User: What chemical problem does this site on the DUF6961 family protein from Blastomonas pose for a nanobody?

Model: The mostly helical surface mixes greasy side chains with charged and polar ones. A binder must cover the former without stranding the latter away from water. All structures and outcomes here come from computation, not from experiment.

User: Here are the sequences, each numbered sequentially rather than by an antibody scheme.

Target: MTDEQHLWACVLAVEKRYGAGAPLHVADRIGTLAHEGDANGVAMWQAIAVRLDRLRRGDAPSNDAIKETVFN

Starting nanobody: EVKLVESGGGLVQPGGSLRLSCAASGSITIFWRVGWYRQTPGKQRDLVADISFSGRTNYGDSVKGRFTISRDNTKNTVYLQMNSLKPEDTAVYYCYGEDVVDTEYWGQGTQVTVSS

Structure prediction before any mutation:
């Protein structure tokens, strides 16, 4: 699995679980990791946040490509 | 259903080595952290090591320099190489995973015994 495929699988899981609350979940995770000084964790979740925003605006890769990543 | 399955435990002499494996069944590609905790008799579970999906590792103080965690991206398997084992490392080792939606997954545990 590529890093890009993995990040999109995470985005889809977060969106499915939290729906409209997904941005808050991501923001809360980033804040917690930043407080702990986990720079790599912050960077990872920021990458999730960017992709979540694209998904919610309709700018994401096709749902078929994303679903194949999640279900493989 | 996601399941975590440990293997590789056993009896070893002090100074010896073991390699633990944790294989995940099902769709576990969304784990952002996986690793091991261990529980010694009469004590709480302690972090041994974990690895994020980006490759960041974290180790308990008592195992730094002796244990190495790694991840096989193609097999959804996490490995713990345990070198220079001491009697104090005797414990049940549990595979642990946390996915991006805060669900926690635990294996059933594998016994590691370090004794002469």
């Amino acid at each position: 699995m590529t890093d890009e495929q993995h990040l999109w699988a995470c985005v889809l899981a977060v969106e499915k679980r939290y729906g409209a609350g997904a941005p808050l979940h991501v923001a809360d995770r980033i804040g917690t990791l930043a407080h702990e000084g986990d720079a790599n964790g912050v960077a990872m979740w920021q990458a999730i946040a960017v992709r979540l925003d694209r998904l919610r605006r309709g700018d994401a890769p096709s749902n078929d490509a994303i679903k194949e990543t999640v279900f493989n | 259903e996601v399941k975590l399955v440990e293997s590789g435990g056993g009896l070893v002499q002090p100074g010896g080595s073991l390699r633990l494996s944790c294989a995940a069944s099902g769709s576990i590609t969304i784990f952002w952290r996986v690793g091991w905790y261990r529980q010694t008799p009469g004590k709480q579970r302690d972090l041994v090591a974990d690895i994020s999906f980006s490759g960041r590792t974290n180790y308990g103080d008592s195992v730094k320099g002796r244990f190495t965690i790694s991840r096989d991206n193609t097999k959804n398997t996490v490995y713990l190489q345990m070198n220079s084992l001491k009697p104090e490392d005797t414990a049940v080792y549990y595979c642990y995973g946390e996915d991006v939606v805060d669900t926690e997954y635990w294996g059933q545990g594998t016994q590691v015994t370090v004794s002469s």

Each round replaces nanobody residues in the reference, the best design so far. What comes of valine 101 to proline and aspartate 102 to tryptophan, in the CDR3 loop?

Model: Computed binding goes down, and no reliable pose emerges. Val101 touches the target's Val14, Arg17 and Tyr18, with a backbone hydrogen bond to Tyr18, while Asp102 forms a salt bridge with its Arg29. Proline lacks a backbone NH and tryptophan lacks charge, so either could be responsible.

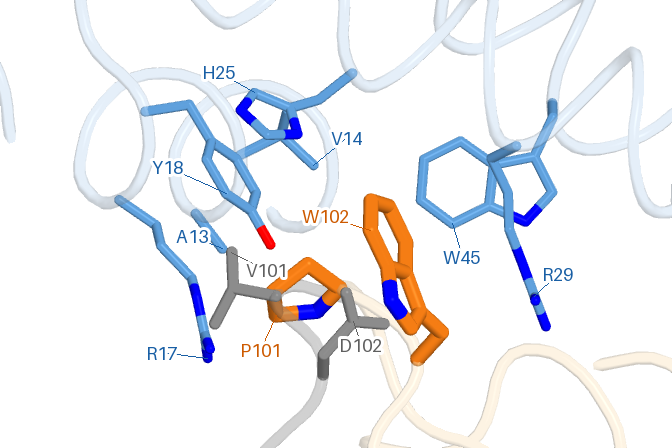
Valine 101 to proline and aspartate 102 to tryptophan near Tyr18 and Arg29, with old side chains gray, new ones orange and target residues blue. Only one of the repeated predictions is pictured each time, with dashes for its possible hydrogen bonds; the text counts only contacts that most of the models share.

User: What about phenylalanine 53 to lysine, in CDR2, with valine 100 to serine, in CDR3?

Model: The pair is predicted to be harmful. In the reference, Phe53 rests on the target's His6 and Met44, and Val100 on its Cys10 and Trp45. The variant's placement is uncertain, but polar side chains plausibly suit these greasy contacts poorly.

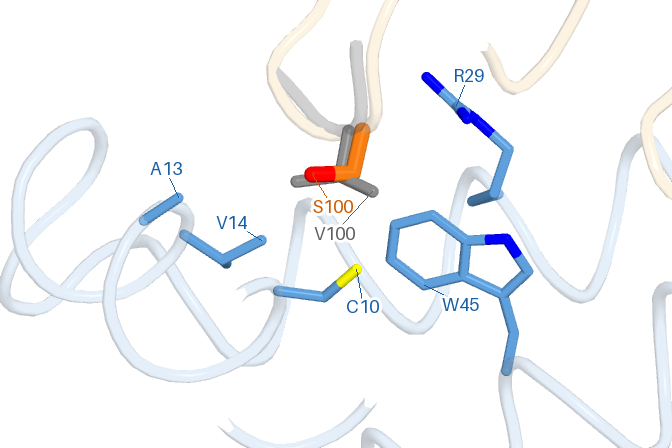
Valine 100 to serine, near the target's Cys10 and Trp45.

User: And tryptophan 32 to methionine, in CDR1, with valine 100 to arginine?

Model: The predicted effect is negative, with no dependable pose. Trp32 only grazes the target's Arg29, Leu33 and Trp45. Arginine might bring an unwelcome charge to Val100's nonpolar surroundings, though methionine could also contribute.

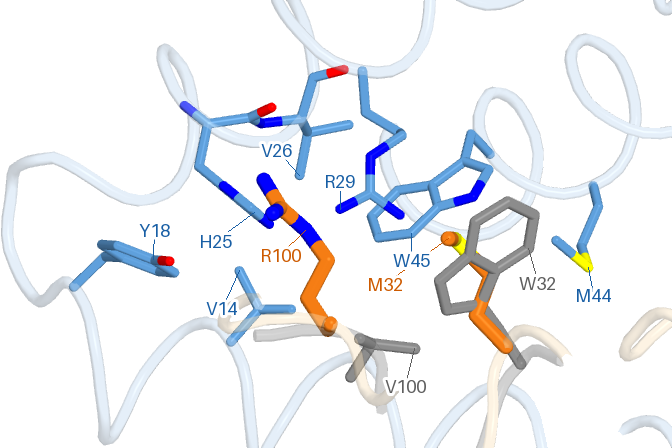
Valine 100 to arginine and tryptophan 32 to methionine, overlaid on the earlier pose near the target's Arg29 and Trp45.

User: Next, glutamate 98 to tyrosine, in CDR3, with valine 101 to tryptophan?

Model: Computed binding falls, leaving the arrangement unresolved. Glu98 has no stable target contact to lose here. Tryptophan may be awkwardly large where Val101 meets the target's Val14, but the two effects cannot be separated.

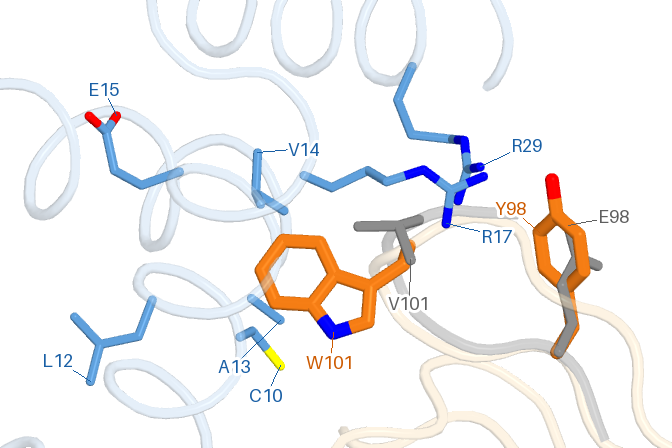
Valine 101 to tryptophan and glutamate 98 to tyrosine, overlaid on the earlier pose near the target's Val14 and Arg17.

User: How about phenylalanine 53 to proline with valine 101 to arginine?

Model: This is predicted to be harmless, about level with the reference, which stays. Pro53 keeps the target's Met44 but loses His6. Arg101 trades packing on the target's Val14 and Tyr18 for Ala13, retaining Arg17 and the backbone bond to Tyr18. Both positions apparently have some latitude.

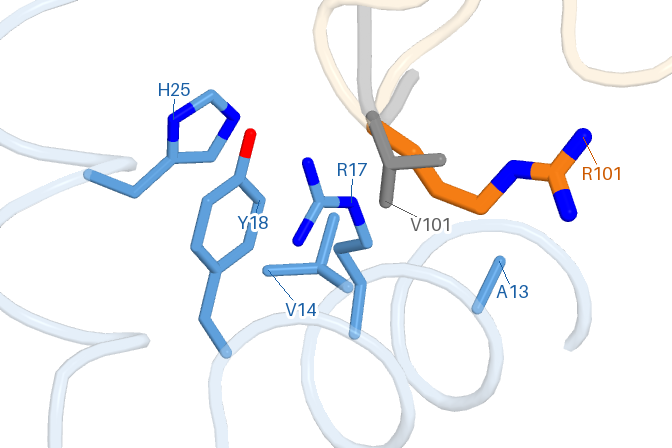
Valine 101 to arginine, beside the target's Ala13, Arg17 and Tyr18.

User: And phenylalanine 53 to aspartate with aspartate 102 to tryptophan?

Model: The predicted effect is negative, and the pose is in doubt. A carboxylate seems a poor substitute for a ring against the target's Met44, and tryptophan again cannot supply the salt bridge to its Arg29.

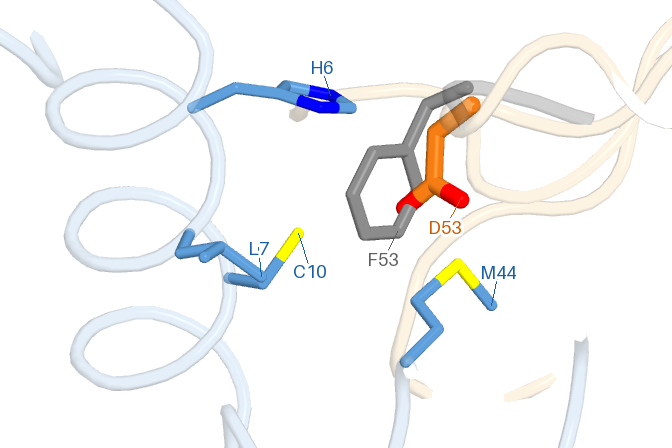
Phenylalanine 53 to aspartate, overlaid on the earlier pose near the target's His6 and Met44.

User: What follows from serine 52 to lysine, in CDR2, with valine 100 to phenylalanine?

Model: Computed binding goes up sharply, and this becomes the reference. Ser52 has no lasting target contact, whereas Lys52 lies against the target's Leu33 and forms a salt bridge with Glu36. Phe100 keeps valine's contacts with the target's Cys10 and Trp45, plus the backbone bond to His25, and adds His6, Met44, Ile48 and Phe71. The ring probably fills a hydrophobic pocket that valine only partly occupies, though lysine may share the credit.

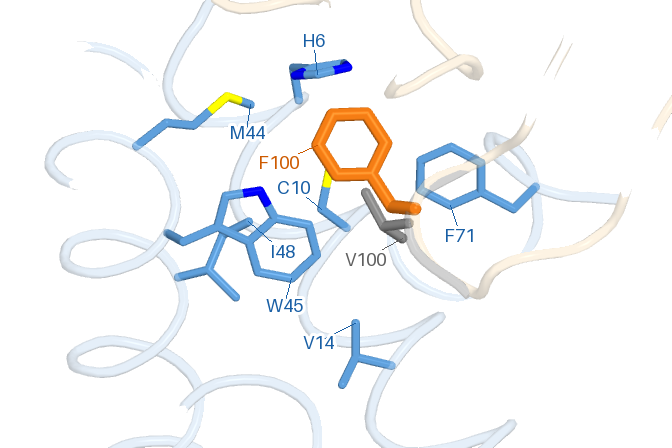
Valine 100 to phenylalanine, among the target's Cys10, Met44, Trp45 and Ile48.

User: From there, threonine 29 to serine and tryptophan 32 to tyrosine, both in CDR1?

Model: They are predicted to be very harmful, with no trustworthy pose. Thr29 bonds to the target's His6 through backbone, which serine could also do. Trp32 now packs against the target's Leu33 and Trp45, so a smaller ring may cover them less well.

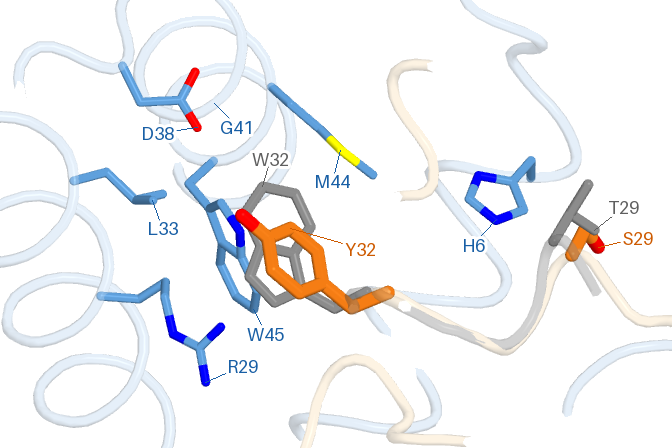
Tryptophan 32 to tyrosine and threonine 29 to serine, near the target's His6, Leu33 and Trp45.

User: What of aspartate 99 to threonine and aspartate 102 to tyrosine, in CDR3?

Model: Computed binding drops steeply, and the placement is unclear. Asp99 has no steady partner on the target, but Asp102 engages its Tyr18 and Arg29. Removing negative charge near that arginine is a plausible cause.

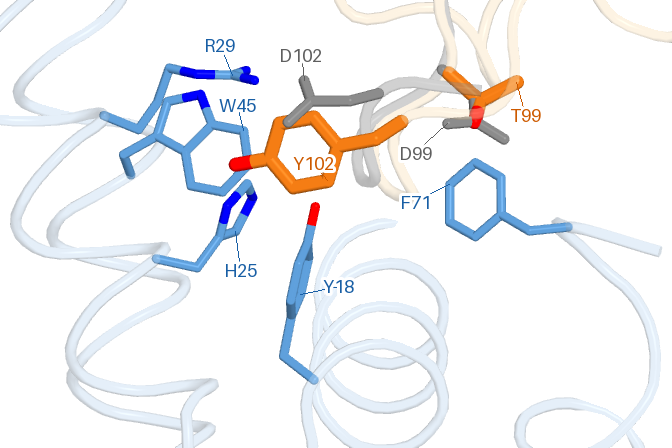
Aspartate 102 to tyrosine and aspartate 99 to threonine, overlaid on the earlier pose near the target's Tyr18 and Arg29.

User: And tryptophan 32 to histidine with phenylalanine 53 to valine?

Model: The predicted effect is strongly negative, with no settled pose. Both side chains shrink, perhaps leaving less cover for the target's Leu33 and Trp45 on one side and His6 and Met44 on the other.

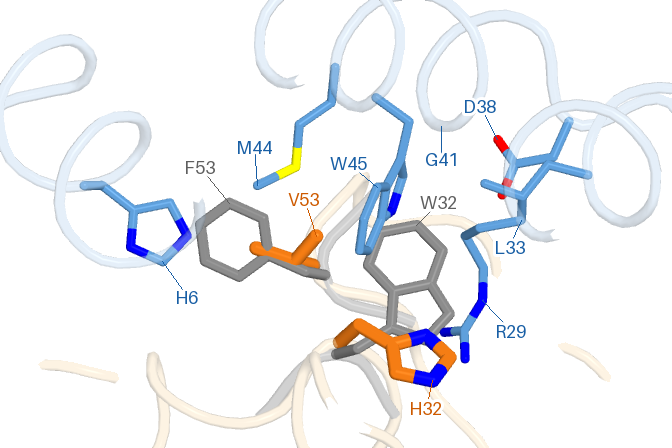
Tryptophan 32 to histidine and phenylalanine 53 to valine, near the target's Leu33, Met44 and Trp45.

User: How does isoleucine 30 to valine, in CDR1, fare with phenylalanine 100 to tyrosine?

Model: Computed binding goes far down, and the pose is unreliable. Ile30 leans on the target's Phe71, which valine might reach less easily. Tyrosine adds a hydroxyl that may find neither room nor a partner in Phe100's pocket.

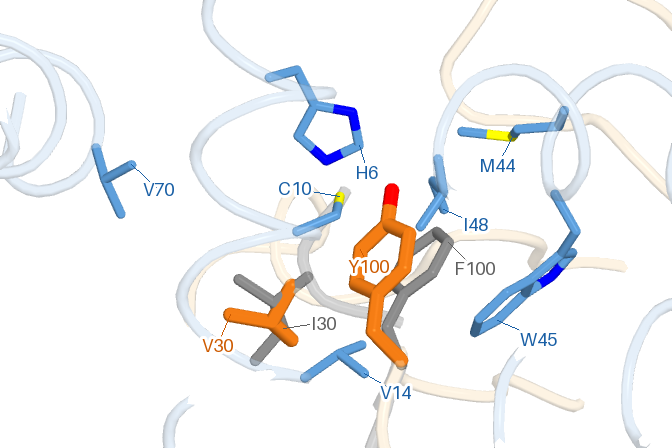
Phenylalanine 100 to tyrosine and isoleucine 30 to valine, near the target's Met44, Trp45 and Ile48.

User: What about aspartate 99 to asparagine with phenylalanine 100 to proline?

Model: This is predicted to be highly harmful, yielding no clear arrangement. Proline cannot match the ring's reach and may disturb the backbone bond to the target's His25. Asparagine's share is unknown.

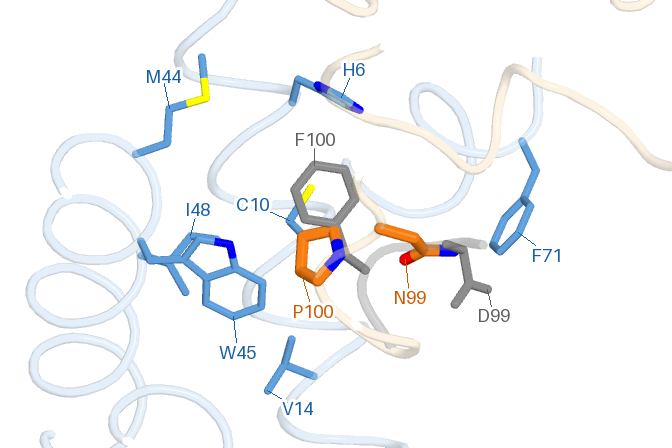
Phenylalanine 100 to proline and aspartate 99 to asparagine, near the target's Cys10 and Trp45.

User: Then phenylalanine 53 to tyrosine and phenylalanine 100 to tyrosine?

Model: The predicted effect is large and negative, without a credible pose. Both reference rings touch the target's His6 and Met44. Each gains only a hydroxyl, which suggests that at least one spot tolerates added polarity or length badly.

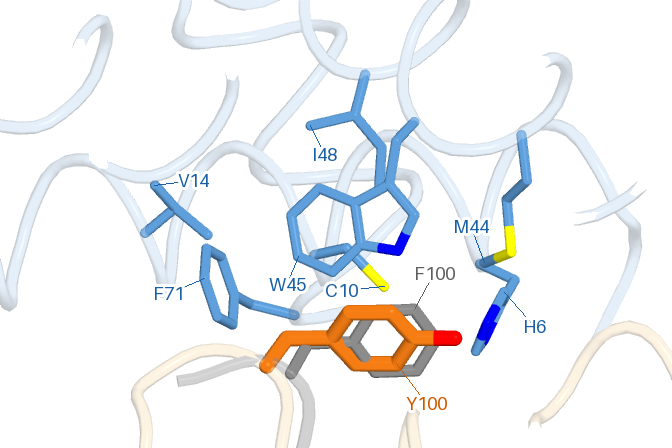
Phenylalanine 100 to tyrosine, among the target's His6, Met44 and Ile48.

User: And aspartate 99 to methionine with phenylalanine 100 to tyrosine?

Model: Again computed binding falls heavily, with the pose undetermined. Tyr100 has now accompanied a large predicted loss with three different partners, implicating its hydroxyl without isolating it. Asp99 could also matter, perhaps by shaping the loop.

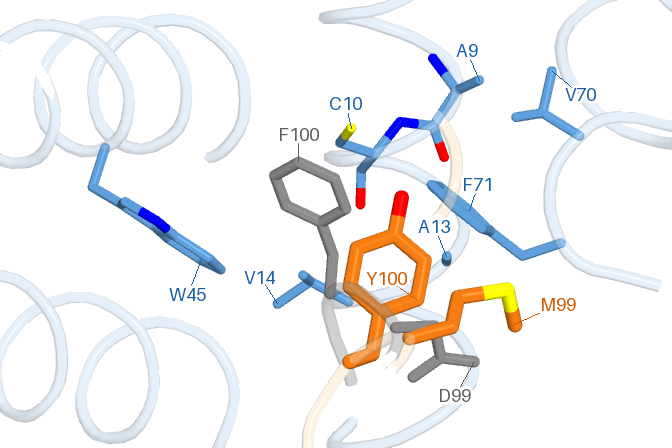
Phenylalanine 100 to tyrosine and aspartate 99 to methionine, overlaid on the earlier pose near the target's Cys10 and Trp45.

User: What happens with phenylalanine 53 to proline and valine 101 to histidine?

Model: The combination is predicted to be very harmful, and cannot be placed with confidence. Val101 sits against the target's Ala13, Val14, Arg17 and Tyr18, where a rigid ring may fit worse than flexible arginine. Pro53 is tolerated in round five, but with another partner and reference, so it is not cleared.

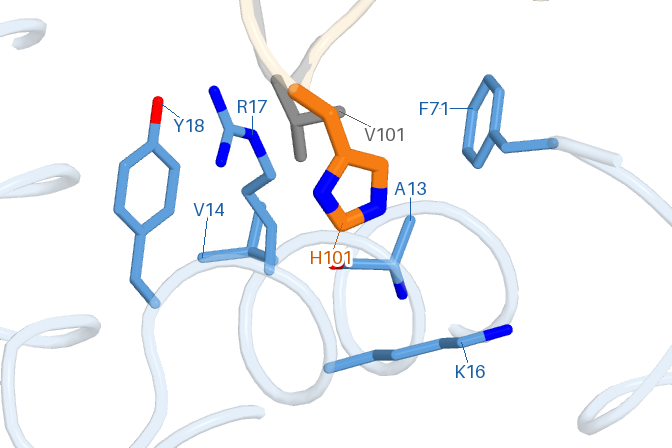
Valine 101 to histidine, overlaid on the earlier pose near the target's Val14, Arg17 and Tyr18.

User: How about arginine 56 to glycine, in CDR2, with valine 101 to threonine?

Model: The pair is predicted to be helpful and becomes the reference. Gly56 gives up arginine's packing on the target's Asp38 and its hydrogen bonds to the backbone of Glu36 and Gly37. Ser54 also loses its bond to Asp38. Thr101, shaped much like valine, stops packing on the target's Tyr18 but keeps the backbone bond and its other contacts, while Asp102 gains contact with the target's His25. These mostly lost contacts do not readily explain the gain.

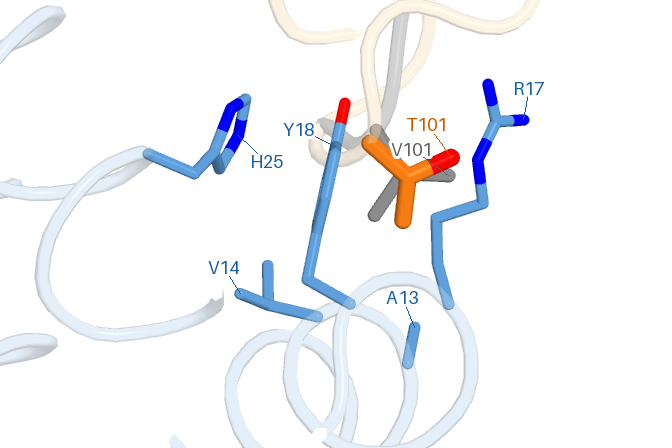
Valine 101 to threonine, beside the target's Ala13, Val14, Arg17 and Tyr18.

User: And isoleucine 30 to valine with tryptophan 32 to leucine?

Model: Computed binding goes down a long way, with no convincing pose. Ile30 touches the target's Phe71, and Trp32 now spans its Arg29, Leu33, Gly41 and Trp45. Smaller side chains probably leave gaps.

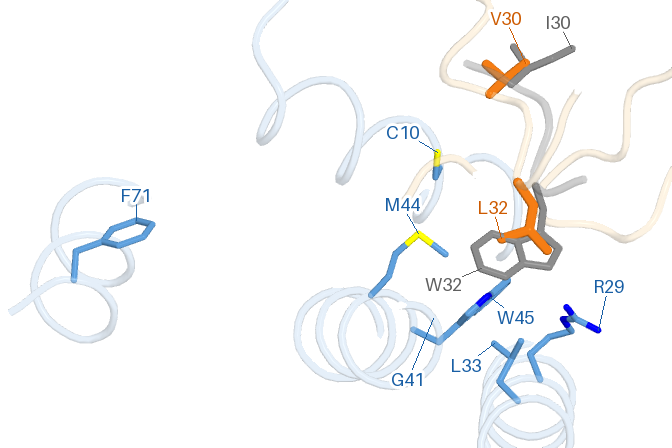
Tryptophan 32 to leucine and isoleucine 30 to valine, near the target's Leu33, Trp45 and Phe71.

User: Which design is best overall?

Model: The one from round sixteen, carrying Lys52, Gly56, Phe100 and Thr101. Its computed binding is far above the start's, and its interface is confidently predicted.

Final nanobody: EVKLVESGGGLVQPGGSLRLSCAASGSITIFWRVGWYRQTPGKQRDLVADIKFSGGTNYGDSVKGRFTISRDNTKNTVYLQMNSLKPEDTAVYYCYGEDFTDTEYWGQGTQVTVSS

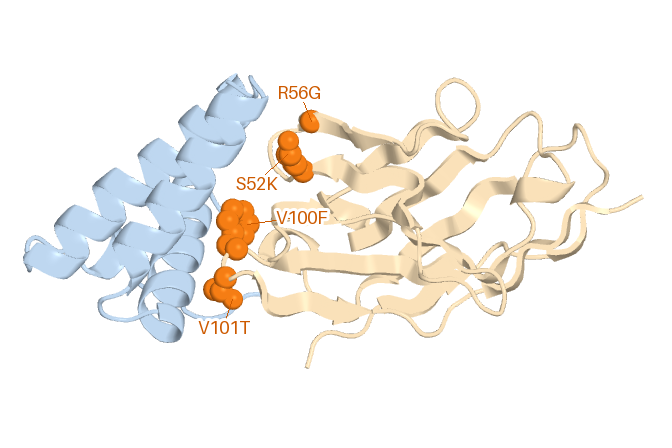
The final complex, with the target pale blue, the nanobody pale orange and side chains that differ from the start as orange spheres.

User: What does this target want from a binder?

Model: The predictions favor a hydrophobic core, with Phe100 against the target's His6, Cys10, Met44, Trp45 and Ile48, flanked by the nanobody's Ile30, Trp32 and Phe53. Around it they favor complementary charges: Lys52 for the target's Glu36 and Asp38, and Glu98 and Asp102 for its Arg29. Compact threonine suits position 101, and backbone bonds from positions 29, 100 and 101 hold the target's His6, His25 and Tyr18. Position 56 needs no side chain in this design.

They disfavor polar groups or proline at 100, smaller residues at 30 and 32, charge at 53, rings at 101 and aromatics in place of Asp102. Since every replacement comes paired with another, each preference remains an inference.